Client: My target is a protein adenylyltransferase from Mycoplasma. What is the site like?

Consultant: It spans helices, loops and a short strand, mixing hydrophobic and charged side chains.

Client: Here is the target: MKANFIEEEFEINLSVKHLLELWDKNLLNTFQIGTFKGLSQIHSYIFKDVFDFNGQIRNVNISKNNAMFCLARYLKQNLELVDNMKQDTFNQIIDKYVEMNICHPFREGNGRSMRLWLDLILKKQLNVVVNWTNINKDDYLLAMTNSLIDSTNLKLLIKNNLTNKINDRSVYIKSIIKSYEYEGFKIDIK

And my starting minibinder: MADLKNLTEEQIKKILEENDRDDVFELFIKAYKNGKASLKVKRLVNYLLAQAAAKDDEDFEFVKD

The two are predicted to dock like this:
């Protein structure tokens, strides 16, 4: 318990610090948009000094809450497919996000990095981001689980919670808090 | 030739039982790239390949994120 709490607290505090730096130092515009390379850049920055595998494709098979993701041996081919998916419309962007989630390319930190990746695509293509603070955890996780087969509810859930406040630090901070809540972390950012 | 856009879960399971899984993966990813398979079917194939690996006692790491 105490050792796991200390390890988790370190992971949380350092990864949150890196996320705040991305905003406060105007570094979010340095990532490639809508590609695995961009996701790898995001994951590397967020999790530097947190995970030794930061930014690296996993070589192990993984599961989360009984969901099984792309087998490691098929991961590179699936990631190439995601890179070639269109991202001109909202539905295309969510299809692309779902395919990246099916890939789940890292050993850990996929959800937190992919939500930022999605927001950067939406910002560039549609001048919106997701107002994550308004999306209930259980509703989001169920929609994500169902999206492995049918993404209709996920598309509706995200579309109904878009915001044009793309340059608002409070929206960014609240989205980080909610993104960590989705992964079971309760955090407070001052 | 089977309709790769509208295969059911049970039809895909049968294909996976009767063929090399890597060959099945290659067939469907190429078919999707060529517009001959739907995104839904491609997603089902990925899902069923992972299920098959789990049933064969392949190691999976549980992840939180």
């Amino acid at each position: 318990m105490k050792a796991n709490f200390i390890e988790e607290e370190f992971e949380i505090n350092l990864s949150v610090k890196h996320l705040l730096e991305l905003w406060d130092k105007n570094l979010l515009n340095t990532f490639q948009i809508g590609t695995f390379k961009g996701l790898s850049q995001i994951h590397s920055y967020i999790f530097k000094d947190v995970f030794d595998f930061n930014g690296q494709i996993r070589n192990v098979n993984i599961s989360k809450n009984n969901a099984m993701f792309c087998l490691a041996r098929y991961l590179k081919q699936n990631l190439e497919l995601v890179d070639n998916m269109k991202q001109d419309t909202f539905n295309q962007i969510i299809d692309k996000y779902v395919e990246m989630n099916i890939c789940h390319p890292f050993r850990e930190g996929n959800g937190r990095s992919m939500r930022l990746w999605l927001d950067l695509i939406l910002k560039k293509q549609l001048n919106v981001v997701v107002n994550w603070t308004n999306i209930n955890k259980d509703d989001y996780l169920l929609a994500m689980t169902n999206s492995l087969i049918d993404s209709t509810n996920l598309k509706l859930l995200i579309k109904n919670n878009l915001t044009n406040k793309i340059n608002d630090r409070s929206v960014y901070i609240k989205s980080i808090i909610k993104s960590y809540e989705y992964e079971g972390f309760k955090i407070d950012i001052k | 030739m089977a309709d790769l856009k509208n295969l059911t879960e049970e039809q895909i399971k049968k294909i996976l039982e009767e063929n090399d899984r890597d060959d099945v993966f290659e067939l469907f990813i190429k078919a999707y790239k060529n517009g001959k398979a739907s995104l839904k079917v491609k997603r089902l194939v990925n899902y069923l390949l992972a299920q098959a690996a789990a049933k064969d006692d392949e190691d999976f790491e549980f992840v939180k994120d």

Consultant: Two binder helices lie against the site, and a strand pairs with the target's. Every structure and effect on binding here is computed, not measured.

Client: For round one, would the binder changes Y47->T, A54->I and F62->Y disrupt binding?

Consultant: Yes, predicted binding is severely disrupted. Binder F62 originally rests on target K64, and A54 grazes target M68. The variant has no reliable placement, so contacts cannot identify the cause.

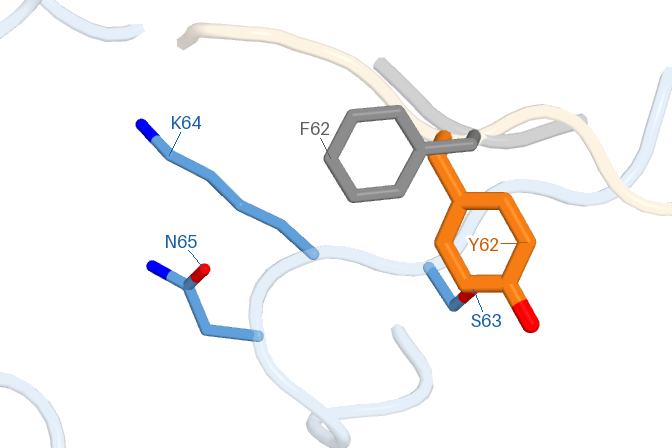
F62->Y near target S63, K64 and N65, with the old side chain gray, the new orange and target residues blue. Each close-up shows one of several predicted models, with close polar atoms joined by dashes; the text goes by what most predictions agree on, which may be fewer bonds.

Client: Would ordering F25->Y, E61->K and F62->I give me a better binder?

Consultant: No, a far worse one is predicted, with no dependable pose. Reversing the charge of binder strand residue E61 plausibly costs its salt bridge to target R107, though the other changes may contribute.

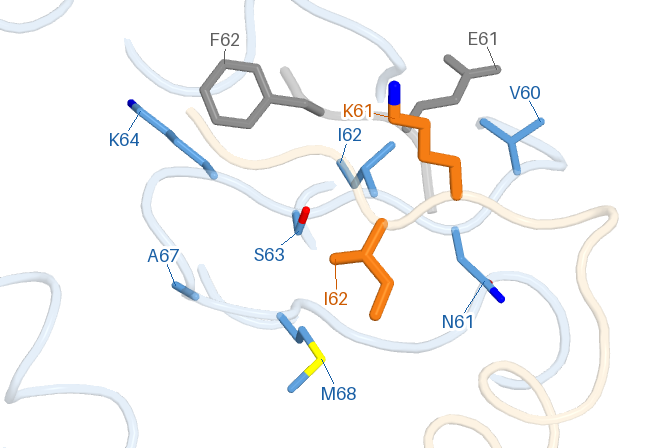
E61->K and F62->I, laid onto the earlier pose, along target V60 to K64.

Client: Is the binder improved by I29->F, K42->Y and A54->L?

Consultant: It appears so in the predictions, making this the current lead. On the binder's helices, F29 covers target Q77 as well as L81. Y42 gives up a salt bridge to target E99 but keeps the hydrogen bond to N78, and L54 settles against target M68. Broader packing probably helps.

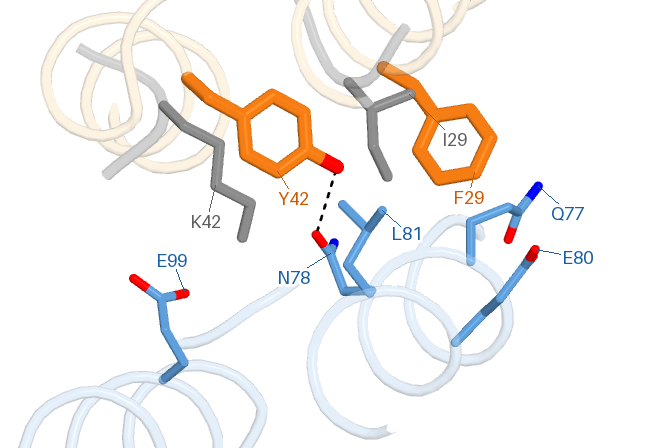
K42->Y and I29->F near target Q77, N78 and L81.

Client: Would L39->Q, V63->F and D65->S disrupt binding?

Consultant: No, predicted binding looks undisturbed, and the current lead stays. Binder Q39 gains a hydrogen bond to target E99, and F63 preserves strand pairing. S65 sheds both nearby like charges and a salt bridge to target R112, perhaps an even trade.

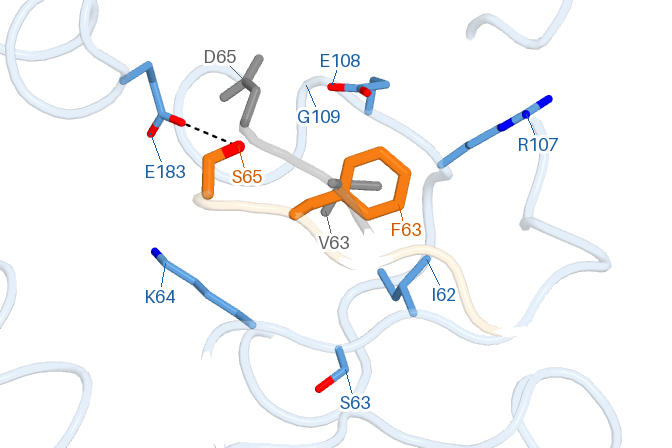
D65->S and V63->F near target I62, E108 and E183.

Client: Would ordering R21->L, L39->Q and D57->G get me something better?

Consultant: Yes, a better binder is predicted, and it becomes the current lead. Where leucine only brushed target E99, binder Q39 hydrogen-bonds and packs with it. L21 and G57 make little or no contact. Still, Q39 also featured in the previous, neutral round, so it cannot take sole credit.

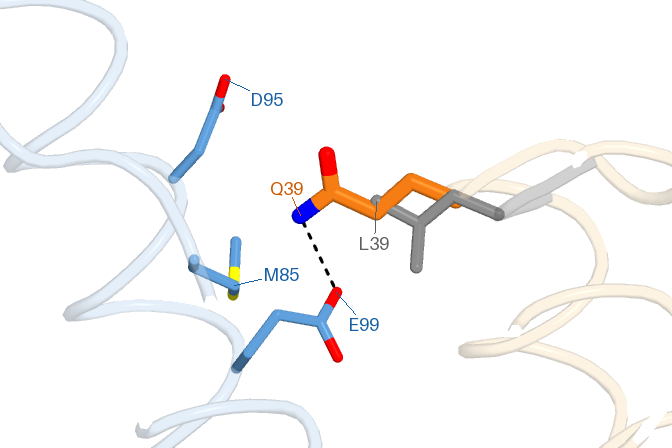
L39->Q near target M85, D95 and E99.

Client: Is the current lead improved by Q39->K, Y42->H and F60->Y?

Consultant: It appears not; modelled binding worsens. Binder K39 trades target E99 for a salt bridge with D95, the smaller H42 loses the hydrogen bond to target N78, and loop residue Y60 leaves target L71.

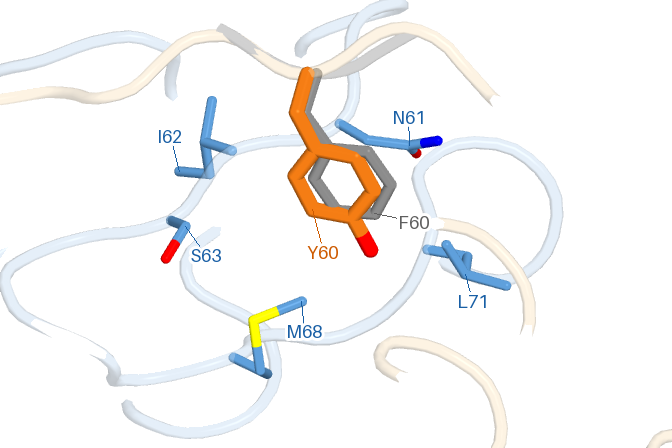
F60->Y near target I62, M68 and L71.

Client: Would F29->Y, E58->K and D65->L disrupt binding?

Consultant: Yes, it is predicted to weaken. Binder Y29 adds a hydrogen bond to target E80, and L65 meets target K64. However, the charge reversal at 58 removes a salt bridge to target R73, which may outweigh both.

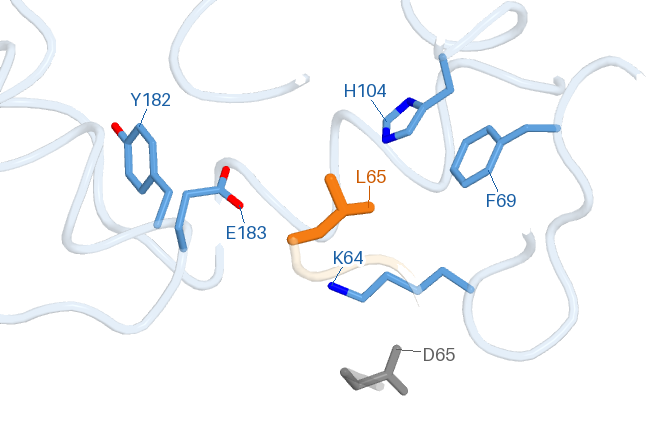
D65->L near target K64 and E183, with the old binder laid onto the new pose.

Client: Would I get a better binder by ordering R43->K, F60->Y and E61->R?

Consultant: No, a worse one is expected. Binder positions 43 and 61 lose their salt bridges to target E99 and R107 respectively, and Y60 again misses target L71. Strand pairing survives, as it uses backbone atoms.

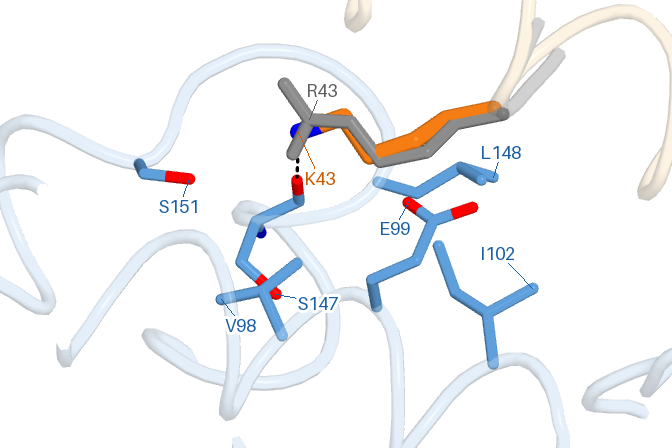
R43->K near target E99, I102 and L148.

Client: Is the design improved by Q39->H, L54->M and F62->Q?

Consultant: It appears not; predicted binding is about the same, so the current lead stands. Binder H39 still hydrogen-bonds to target E99 and M54 still covers target M68, suggesting similar chemistry suffices. Q62 loosens the contact with target S63.

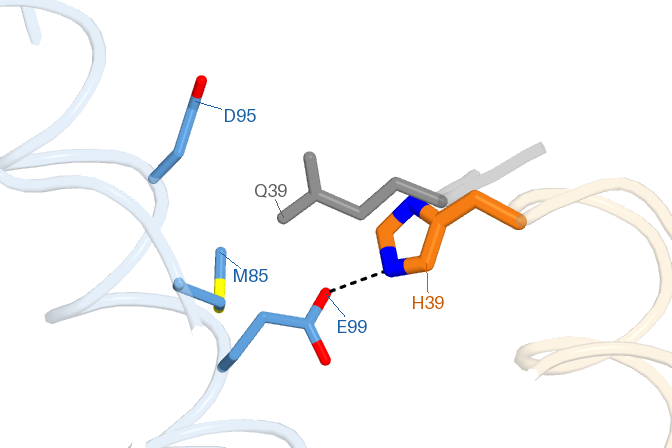
Q39->H near target M85, D95 and E99.

Client: Would D22->E, F60->Y and K64->L disrupt binding?

Consultant: Yes, the predicted loss is large. Binder E22 keeps its charge yet loses the salt bridge to target R73 and the hydrogen bond to Y74, perhaps because it is too long. Y60 leaves target L71, and binder L64 makes no lasting contact.

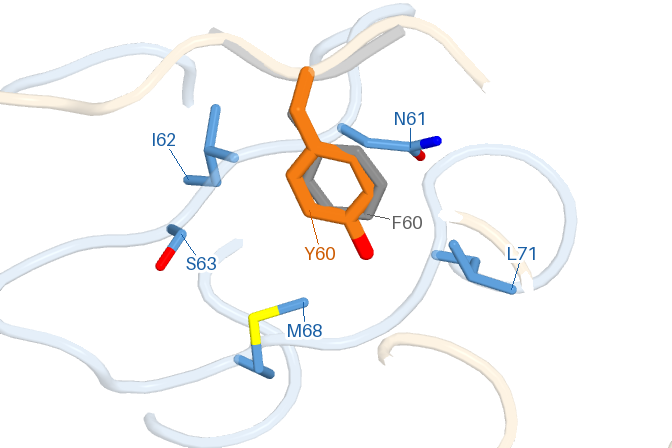
F60->Y beside target N61, M68 and L71.

Client: Would ordering Y32->E, F60->V and D65->V improve on what I have?

Consultant: No, the prediction is a worse binder. Binder E32 still touches target L81 and V65 meets target E183, but the small V60 no longer reaches target L71. Binder Y47 also leaves target M68 and L148, so thinner hydrophobic packing may be responsible.

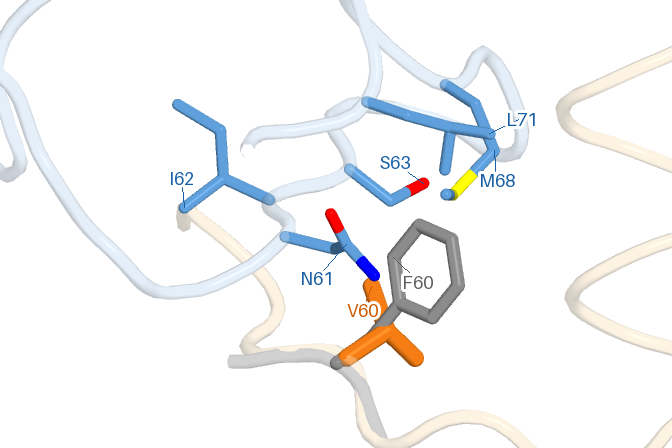
F60->V near target I62, M68 and L71.

Client: Is the binder improved by R43->I, V63->L and D65->Y?

Consultant: It appears so; computed binding strengthens, and this becomes the current lead. Binder I43 gives up the salt bridge to target E99 and sits against hydrophobic I102 and L148, while binder Y32 now hydrogen-bonds to that glutamate. L63 and Y65 add backbone hydrogen bonds with target N65. Either region could supply the gain.

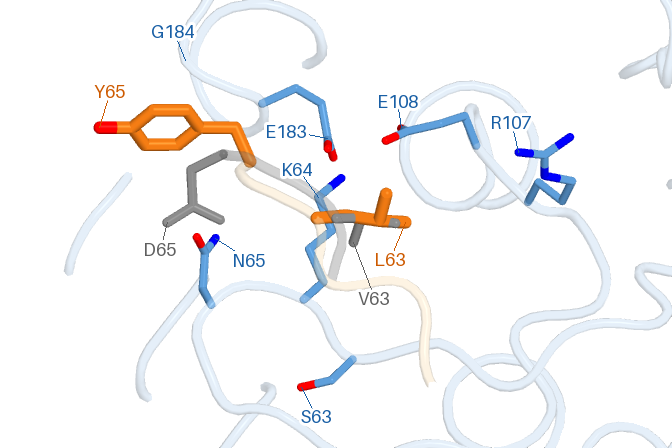
V63->L and D65->Y near target S63, N65 and E108.

Client: Would A50->E, F60->I and F62->S disrupt binding?

Consultant: Yes, predicted binding falls sharply. Binder E50 brings a charge against hydrophobic target M68 and F69 and loses L71, probably a poor exchange. I60 also loses target M68, and S62 hardly reaches target S63.

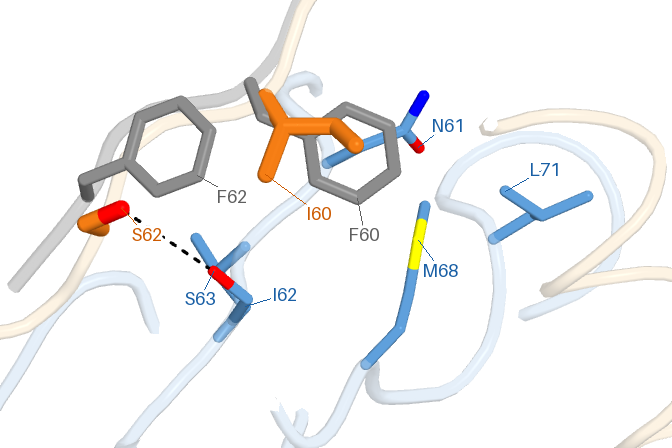
F60->I and F62->S near target I62, S63 and M68.

Client: Would ordering K40->F, A50->Y and E58->Q give me a better binder?

Consultant: No, a much worse one is predicted, with no trustworthy pose to explain it. Tyrosine may not fit where binder A50 meets target M68 and L71, and neutral Q58 cannot form a salt bridge with target R73.

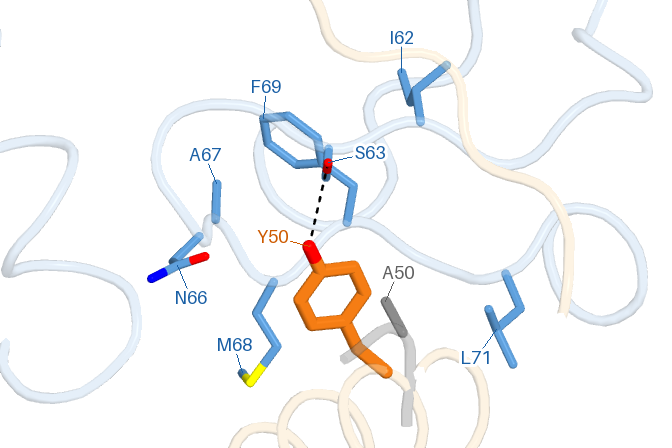
A50->Y near target M68, F69 and L71.

Client: Is the current lead improved by A37->I, Q39->L and I43->R?

Consultant: It appears not; predicted binding worsens. Binder R43 regains its salt bridge to target E99, but positions 32 and 39 lose their hydrogen bonds there, and I37 stays clear of the target. That glutamate may be better served by the neutral pair.

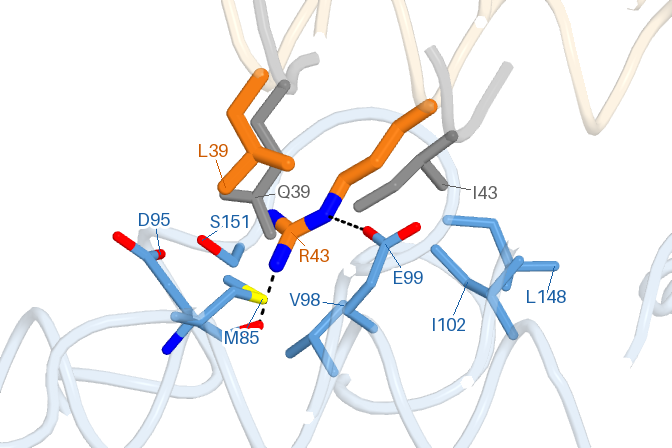
I43->R and Q39->L near target D95, E99 and I102.

Client: Would A50->M, D59->H and F60->L disrupt binding?

Consultant: Yes, heavily, according to the prediction. Binder M50 keeps alanine's partners and H59 adds a backbone hydrogen bond to target N61, but L60 loses target M68 and binder Y32 leaves target E99. Extra bulk at 50 may shift the helices.

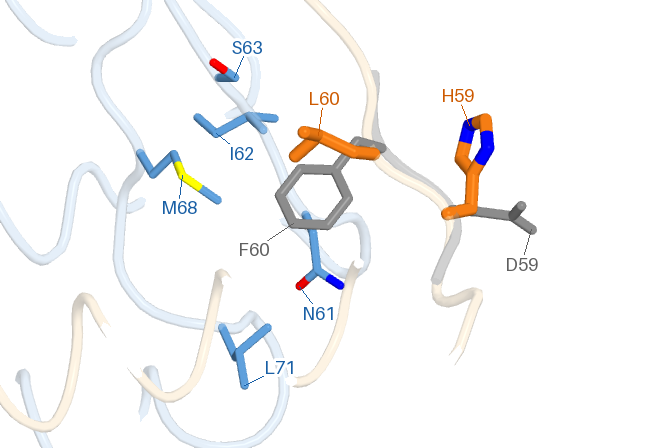
F60->L and D59->H near target N61, I62 and M68.

Client: Which design comes out best overall?

Consultant: The current lead, predicted to bind far better than the start. It carries R21->L, I29->F, L39->Q, K42->Y, R43->I, A54->L, D57->G, V63->L and D65->Y.

Its sequence is: MADLKNLTEEQIKKILEENDLDDVFELFFKAYKNGKASQKVYILVNYLLAQAALKDGEDFEFLKY

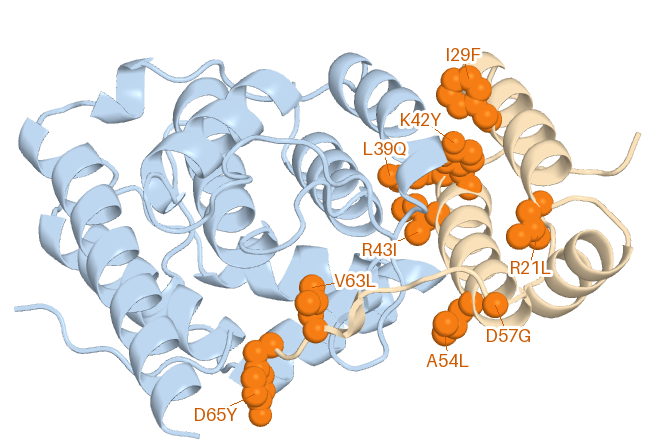
The final complex, target pale blue and binder pale orange, with side chains that differ from the start as orange spheres.

Client: So what does this target want from a binder?

Consultant: Changes come in groups, so individual preferences are inferences. The predictions favor aromatics at binder 29 and 42 over target L81, and hydrophobic side chains at 43, 47 and 54 across target I102, L148 and M68. They favor hydrogen-bond donors at binder 32 and 39 for target E99, and a strand, with leucine at 63, that pairs with target N61 through N65.

They also favor keeping binder D22 and E58 against target R73, and binder E61 against target R107. Avoid reversing those charges or lengthening D22. Keep binder A50 small and F60 as phenylalanine, since every variant replacing either is predicted to bind worse.